Substitutions in a nanobody against a nuclear transport factor 2 family protein

The target was a nuclear transport factor 2 family protein from Mycobacteriales.

Target sequence: MTSTDSPRVAVARAYLESLISHEPSAVRLTADAMRFENGERLGSSGPEILESLATGEQYKPLREIRDLRWHEWDSNVVARYLLDLETPEAVIATIRITEHFLIPDDAIAAITVVFEPFDGSGD

Starting nanobody, numbered sequentially along the chain: QVQLQESGGGLVEAGGSLRLSCLGSGLISSLLFTGWFRQAPGKEREFVASIESGSGRKNYADSVKGRFTISRDNAKNTVYLQMSSLKPEDTAVYYCAGFLKVTEWVWGQGTQVTVSS

Predicted starting complex, target first:
């Protein structure tokens, strides 16, 4: 699969996989981890983020992550990807995600996600 | 902040046609996609159709393909659902919805569509 991930990329990848699987047992977050969407702080902590990944209604239509690319420097990991939203019967939409993870050691301390329209370019 | 307002619901005979409108109070193009969902009594809300802001791609549930058409008029800040060949099972409250981000969906109030046999 992706056995060549750096340690920090592996931590971030476990988070991304849980968005689709809704099984966050491999996700490592600090107790005071924070999450932001389009610059807005969500009321969250490590435990709250884990609970939302497991049971959050907002994640249910998330079906597939495609064209995943990584960039890493120091304690920062950035993922850029396409996110498919679906029901069992139909595609709803595809959107572009840029997601930053702050991983000072071996657990995620902050997540910042930006949502963008997908224009069909695939880049 | 975008708010959505539906109109065009009503009573129509089976085989008939109806057009729903979804008017935005802010730019609908700022949403990543806009679409329609419906909910019949005693059933879960289900997806009907969407139009993506970036690509203009249109998506439909299998149950409505070939009968419903979604469209967008940016000058009027409105998304439409043209429904034809209506069936009694299309009876539902129809909701316009938009997606801004994972934790923020925007929903209209809903408009009733009733298809009589």
């Amino acid at each position: 699969m992706t056995s060549t991930d750096s340690p920090r990329v592996a931590v971030a990848r476990a988070y991304l996989e849980s968005l689709i699987s809704h099984e966050p047992s491999a996700v490592r977050l600090t107790a005071d981890a924070m999450r932001f969407e389009n610059g807005e702080r969500l009321g969250s902590s490590g435990p709250e983020i884990l609970e939302s990944l497991a049971t959050g209604e907002q994640y249910k239509p998330l079906r597939e992550i495609r064209d995943l690319r990584w960039h890493e420097w120091d304690s920062n990991v950035v993922a850029r990807y396409l996110l498919d939203l679906e029901t069992p019967e139909a595609v709803i939409a595809t959107i572009r995600i840029t997601e930053h993870f702050l991983i000072p050691d071996d657990a995620i301390a902050a997540i910042t996600v930006v949502f963008e329209p997908f224009d069909g370019s695939g880049d | 902040q975008v708010q959505l307002q539906e109109s065009g619901g009503g009573l129509v005979e089976a085989g008939g046609s109806l057009r729903l409108s979804c008017l935005g109070s802010g730019l609908i193009s700022s949403l990543l996609f806009t679409g329609w969902f419906r909910q019949a009594p005693g059933k879960e809300r289900e997806f009907v159709a969407s139009i993506e802001s970036g690509s203009g791609r249109k998506n439909y549930a299998d149950s409505v393909k070939g009968r419903f058409t979604i469209s967008r008029d940016n000058a009027k800040n409105t998304v439409y659902l043209q429904m034809s060949s209506l069936k009694p099972e299309d009876t539902a409250v129809y909701y316009c919805a938009g997606f801004l981000k994972v934790t923020e969906w925007v929903w209209g109030q809903g408009t009733q569509v009733t298809v009589s046999s």

All structures and binding effects described here came from computation, not measurement.

The first mutant carried V102H, in CDR3, and its predicted affinity was higher than that of the starting design. Val102 had rested against the target's Gln58, Tyr59 and Phe115. Histidine kept those neighbours and also reached Leu62, so its larger, flat ring probably filled this partly aromatic patch more completely. The mutant became the current lead.

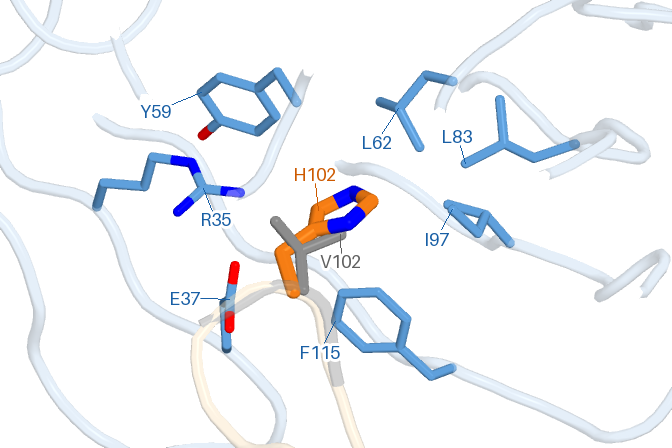
V102H near target residues Tyr59, Leu62 and Phe115, with the old side chain gray, the new one orange and the target's residues blue. These views use one predicted model apiece and draw its polar contacts as dashes; only those that persist from model to model count as bonds in the text.

T103S, next door in CDR3, improved predicted binding further. Thr103 had lain against the target's Glu37 and hydrogen-bonded to it through both backbone and side chain. Serine, which keeps the hydroxyl but lacks the methyl group, preserved that bonding and settled against the target's Leu42 instead. The smaller residue may have fitted more easily, although the binder's Glu52 lost a hydrogen bond to the backbone of target Thr94. The current lead now carried V102H and T103S.

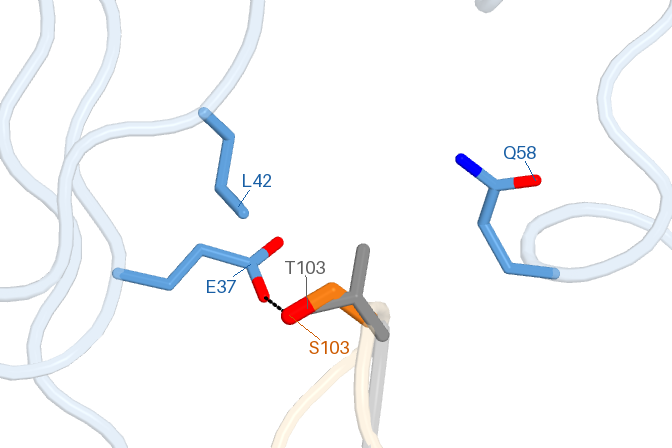
T103S with target residues Glu37, Leu42 and Gln58.

Following I28V, in CDR1, the nanobody was expected to bind far less tightly than the current lead. Neither isoleucine nor valine made lasting contact with the target, so local contacts did not explain the result. Farther away, the binder's Phe99 left target Phe115, and its Lys101 lost both its contact with Glu37 and its salt bridge to Glu40. Ile28 may have supported the loops from within the nanobody, and it was kept.

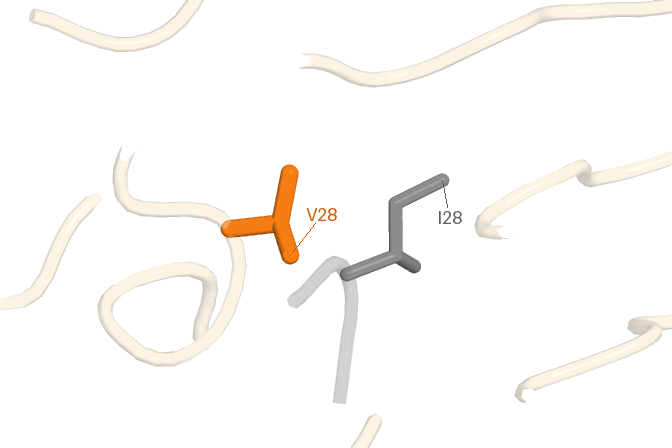
I28V, with no target residue close enough to be drawn.

The next mutant combined E52L and G54Y in CDR2 with H102W in CDR3, and was predicted to bind far worse. In the current lead, Glu52 touched the target's Ala93, Gly54 skimmed the loop from Pro117 to Asp119, and His102 sat against Gln58, Tyr59, Leu62 and Phe115. The mutant could not be placed reliably on the target. Crowding by the new rings was plausible, but no single substitution could be blamed, and none was kept.

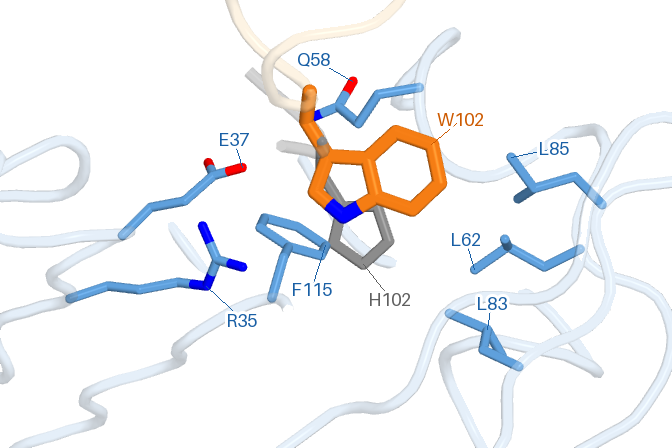
H102W with target residues including Gln58, Leu62 and Phe115.

G54V alone seemed to leave predicted affinity about where it was. Valine made real contact with the target's Pro117 and Asp119, which glycine had only grazed, and the binder's Glu52 regained its bond to Thr94. However, the binder's Ser55 lost its backbone hydrogen bond to the backbone of target Phe118. Gains and losses may have cancelled, and the current lead stayed unchanged.

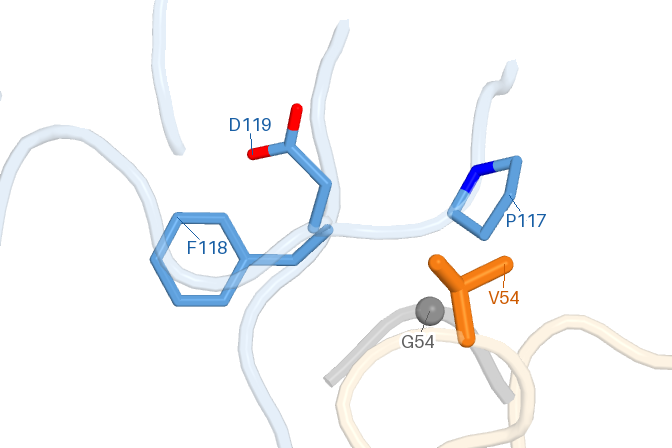
G54V with target residues Pro117, Phe118 and Asp119.

L100M, in CDR3, greatly impaired modelled binding. Leu100 had only brushed the target's Asn38 and Phe115, and methionine made no persistent contact at all. The larger change was next door, where the binder's Lys101 came away from Glu37, Glu40 and Phe115. Branched leucine perhaps held the loop in shape better than flexible methionine did, a reminder that a residue can matter by positioning its neighbour. Leucine stayed.

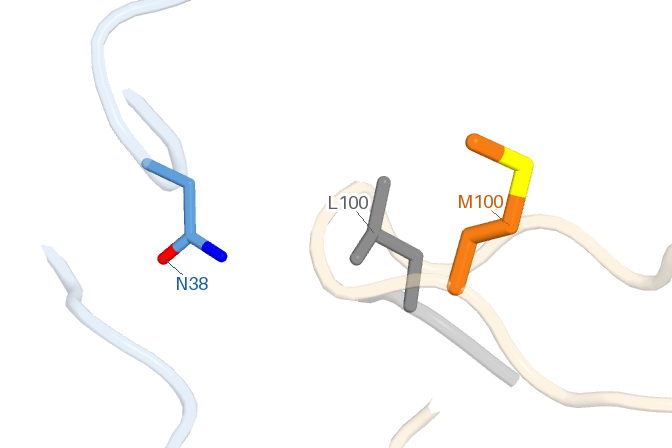
L100M with target residue Asn38.

With F99L, also in CDR3, the nanobody was expected to hold the target much less tightly. Phe99 had lain on a hydrophobic surface formed by the target's Leu85, Ile95 and Phe115, whereas leucine just reached Leu85 and Ile95. Other contacts also went: binder Phe33 with Leu85, Lys101 with Glu37, and His102 with Leu62. Hydrophobic character alone was apparently insufficient without the ring's size and shape, and the substitution was dropped.

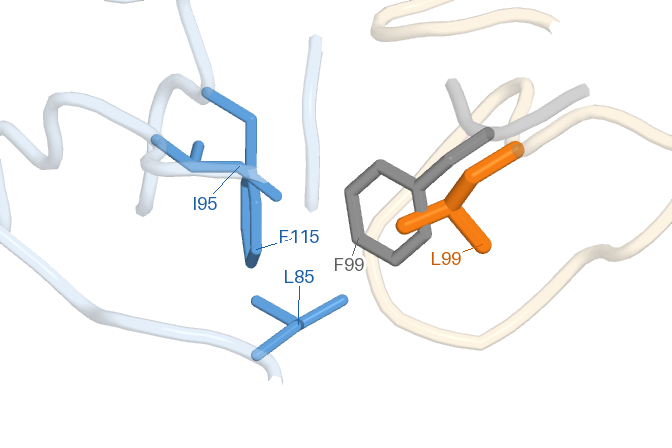
F99L with target residues Leu85, Ile95 and Phe115.

F99A also made the nanobody a far worse predicted binder than the current lead. Alanine kept no steady hold on the surface that phenylalanine had covered. The binder's Leu32 lost target Phe115, His102 lost Gln58, and Lys101 switched its salt bridge from Glu40 to Glu37. New contacts elsewhere, such as binder Ser53 against Pro117, did not compensate. Both smaller residues thus suggested that Phe99 anchored the contacts around it, and it was retained.

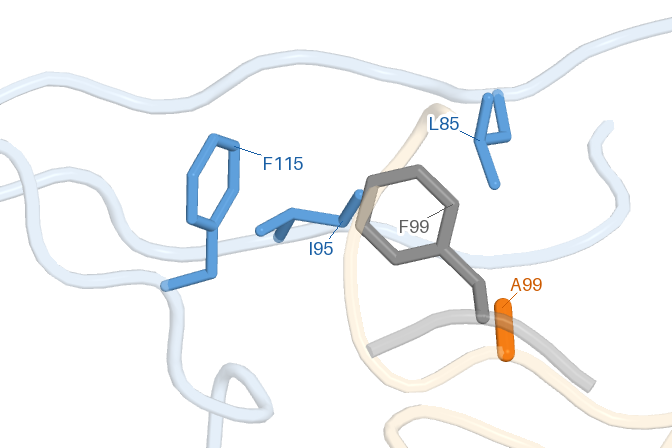
F99A with target residues Leu85, Ile95 and Phe115.

N59E, in CDR2, appeared to leave computed affinity far lower. The binder's Asn59 had touched the target's Val91 and hydrogen-bonded to the backbone of Ile92. With glutamate, no dependable binding arrangement emerged. A carboxylate cannot donate a hydrogen bond as an amide can, and its charge was probably unwelcome beside a nonpolar strand on an acidic target. The current lead stood.

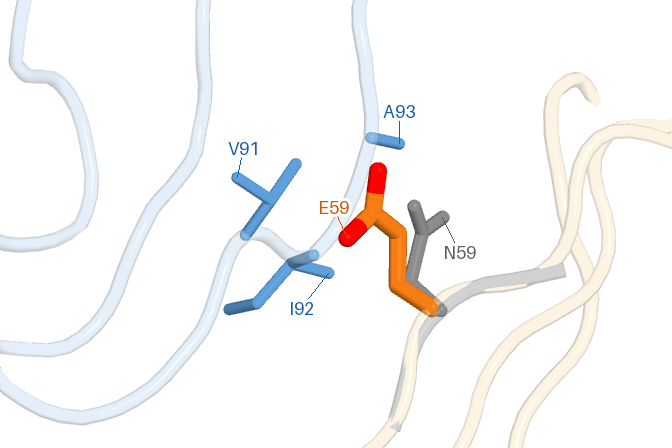
N59E, laid onto the earlier design's pose, with target residues Val91, Ile92 and Ala93.

Together, G54F, N59W and L100E severely weakened predicted binding. They put large rings where the binder had met the target's Pro117 loop and Val91 strand, and a negative charge where Leu100 had grazed Asn38 and Phe115. The resulting complex was too uncertain for its contacts to be read. Bulk, charge or both could have been responsible, and all three substitutions were discarded.

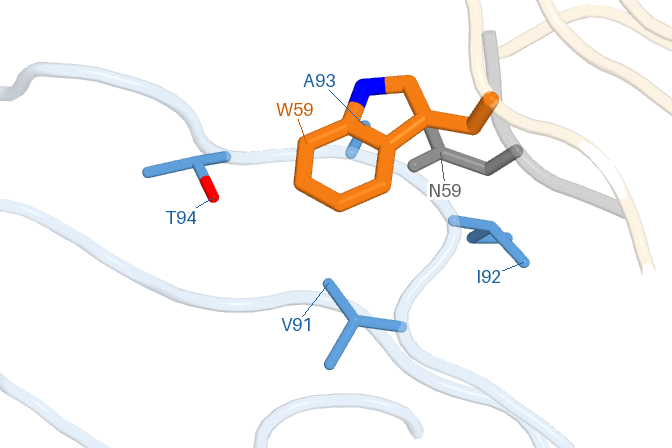
N59W with target residues Val91, Ile92, Ala93 and Thr94.

After K101W, in CDR3, much looser binding was expected. Lys101 had formed a salt bridge with the target's Glu40, hydrogen-bonded to the backbone of Glu37 and lain against Glu37 and Phe115. The tryptophan mutant found no convincing position on the target. A rigid, neutral ring was presumably a poor replacement for a flexible chain that delivered positive charge to an acidic patch, so lysine stayed.

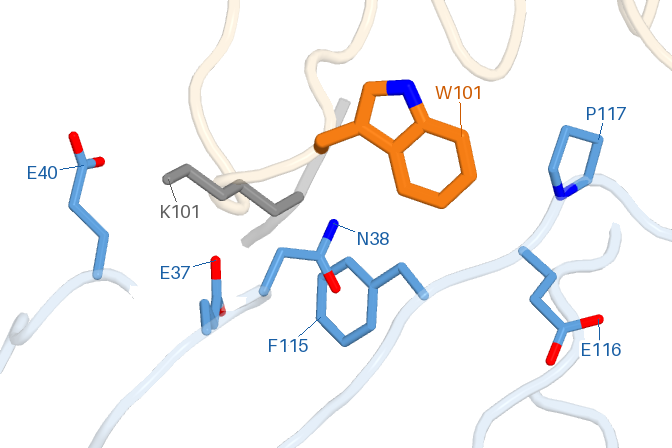
K101W with target residues including Glu37, Glu40 and Phe115.

F33I, in CDR1, made the nanobody bind far worse in the prediction. Phe33 had covered the target's Leu85, Ile92 and Ala93, and with isoleucine the binding mode became uncertain. Isoleucine is hydrophobic too, but it is shorter and branches near the backbone, so it probably could not span the same surface. It was not adopted.

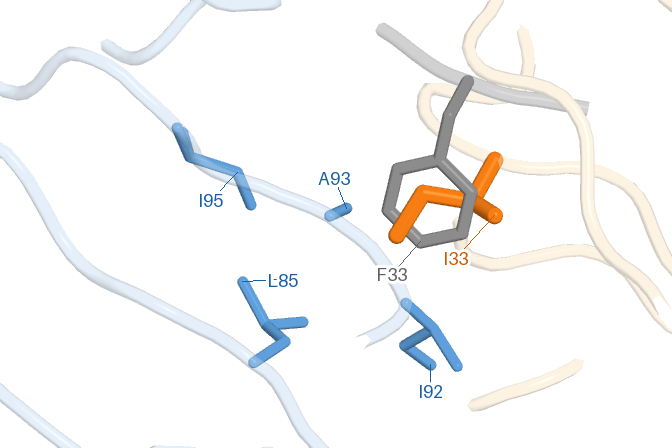
F33I with target residues Leu85, Ile92, Ala93 and Ile95.

E52Y seemed to leave predicted affinity far below that of the current lead. Glu52 had sat against the target's Ala93 and, in several related designs, hydrogen-bonded to the backbone of Thr94. No trustworthy complex was obtained with tyrosine. Its ring may have been too bulky so close to the target strand, and glutamate was kept.

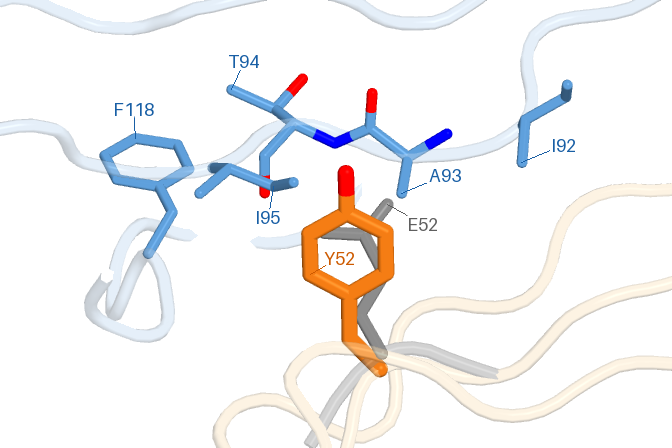
E52Y, laid onto the earlier design's pose, with target residues including Ala93, Thr94 and Phe118.

G54S impaired modelled binding, plainly though not drastically. Like valine, serine met the target's Pro117 and Asp119 more closely than glycine had, while the binder's Ser55 lost its backbone bond to Phe118. Unlike valine, it offered little nonpolar surface and did not restore the bond from binder Glu52 to Thr94. That may be why the trade was poorer, and it was not carried forward.

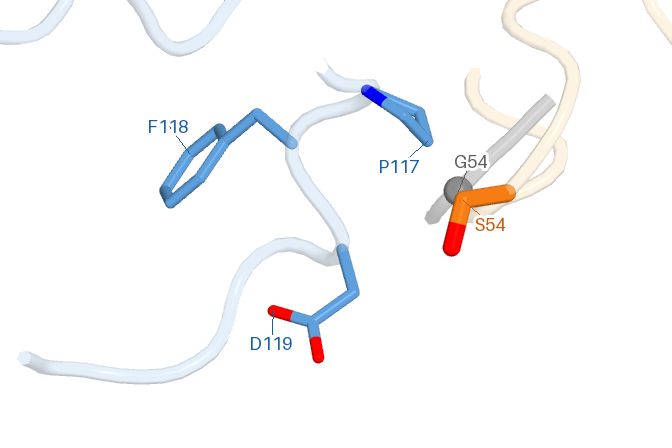
G54S with target residues Pro117, Phe118 and Asp119.

Following F33N, the nanobody was expected to bind far less tightly. A small polar amide replaced the ring that had lain on the target's Leu85, Ile92 and Ala93, and the mutant could not be positioned with any certainty. Taken with the isoleucine result, this suggested that the site needed a broad nonpolar face. Phe33 remained.

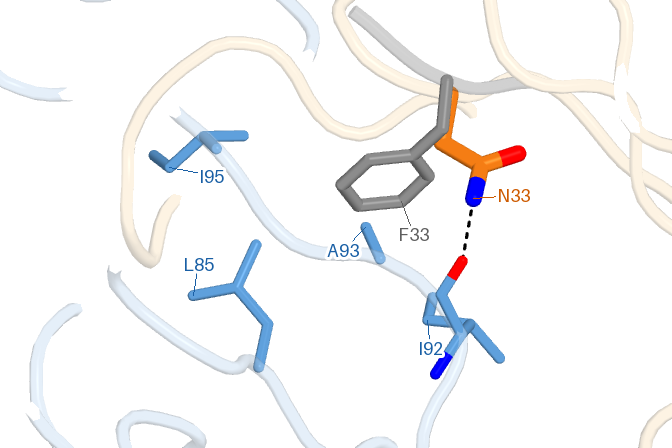
F33N with target residues Leu85, Ile92, Ala93 and Ile95.

A mutant combining G54V, N59Y and K101R was predicted to bind better than the current lead. Val54 met the target's Pro117 and Asp119, this time with the neighbouring Ser55 still bonded to Phe118. The binder's new Tyr59 gave up asparagine's hydrogen bond but lay along target Val91, Ile92 and Ala93. Arg101 lost lysine's bond to the Glu37 backbone, yet stayed against Glu37 and Phe115 and formed salt bridges with both Glu37 and Glu40, as its broad charged tip allows.

Elsewhere, the binder's framework residues Glu46 and Phe47 gained contact with target Glu89 and Thr87, respectively, and Glu52 bonded to Thr94 while Arg57 ceased to. G54V alone had made little difference, which pointed toward the other substitutions or the combination, but neither N59Y nor K101R was tested alone. All three were carried forward.

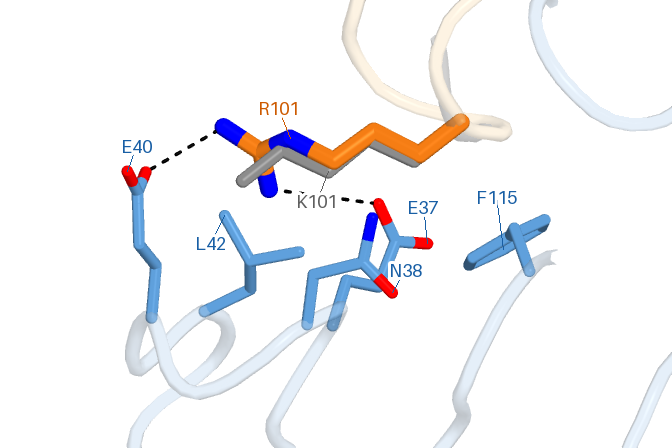
K101R with target residues including Glu37, Glu40 and Phe115.

This mutant was the best design overall. With G54V, N59Y, K101R, V102H and T103S, it had a confidently modelled interface and was predicted to bind far better than the starting nanobody.

Final sequence: QVQLQESGGGLVEAGGSLRLSCLGSGLISSLLFTGWFRQAPGKEREFVASIESVSGRKYYADSVKGRFTISRDNAKNTVYLQMSSLKPEDTAVYYCAGFLRHSEWVWGQGTQVTVSS

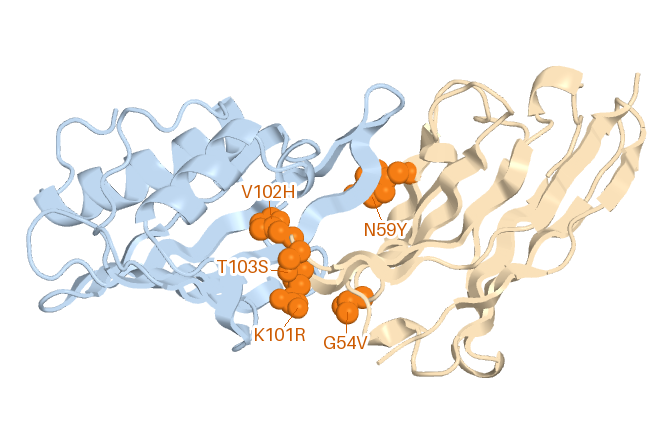
The whole final complex, with the target pale blue, the binder pale orange and the side chains that differ from the start as orange spheres.

For this target, the predictions favored aromatic rings at binder positions 33 and 99, covering the hydrophobic surface around target Leu85, Ile92, Ile95 and Phe115, with binder Leu32 and Phe47 contributing alongside. They also favored a long, positively charged side chain at binder position 101 facing Glu37 and Glu40, histidine at 102 against target Tyr59 and Leu62, and a small hydroxyl-bearing residue at 103 to bond with Glu37. In CDR2, the best design held the target's backbone through Ser50, Glu52 and Ser55, accommodated valine at 54, and laid tyrosine at 59 along the Val91 strand, though that tyrosine's own contribution remained unproven.

The predictions disfavored shrinking either phenylalanine anchor, replacing the charge at binder position 101 with a bulky neutral ring, and placing glutamate at 59, tyrosine at 52 or serine at 54. They also favored leaving the binder's Ile28 and Leu100 alone, since even conservative changes at these residues, which had little or no contact with the target, were computed to weaken binding greatly.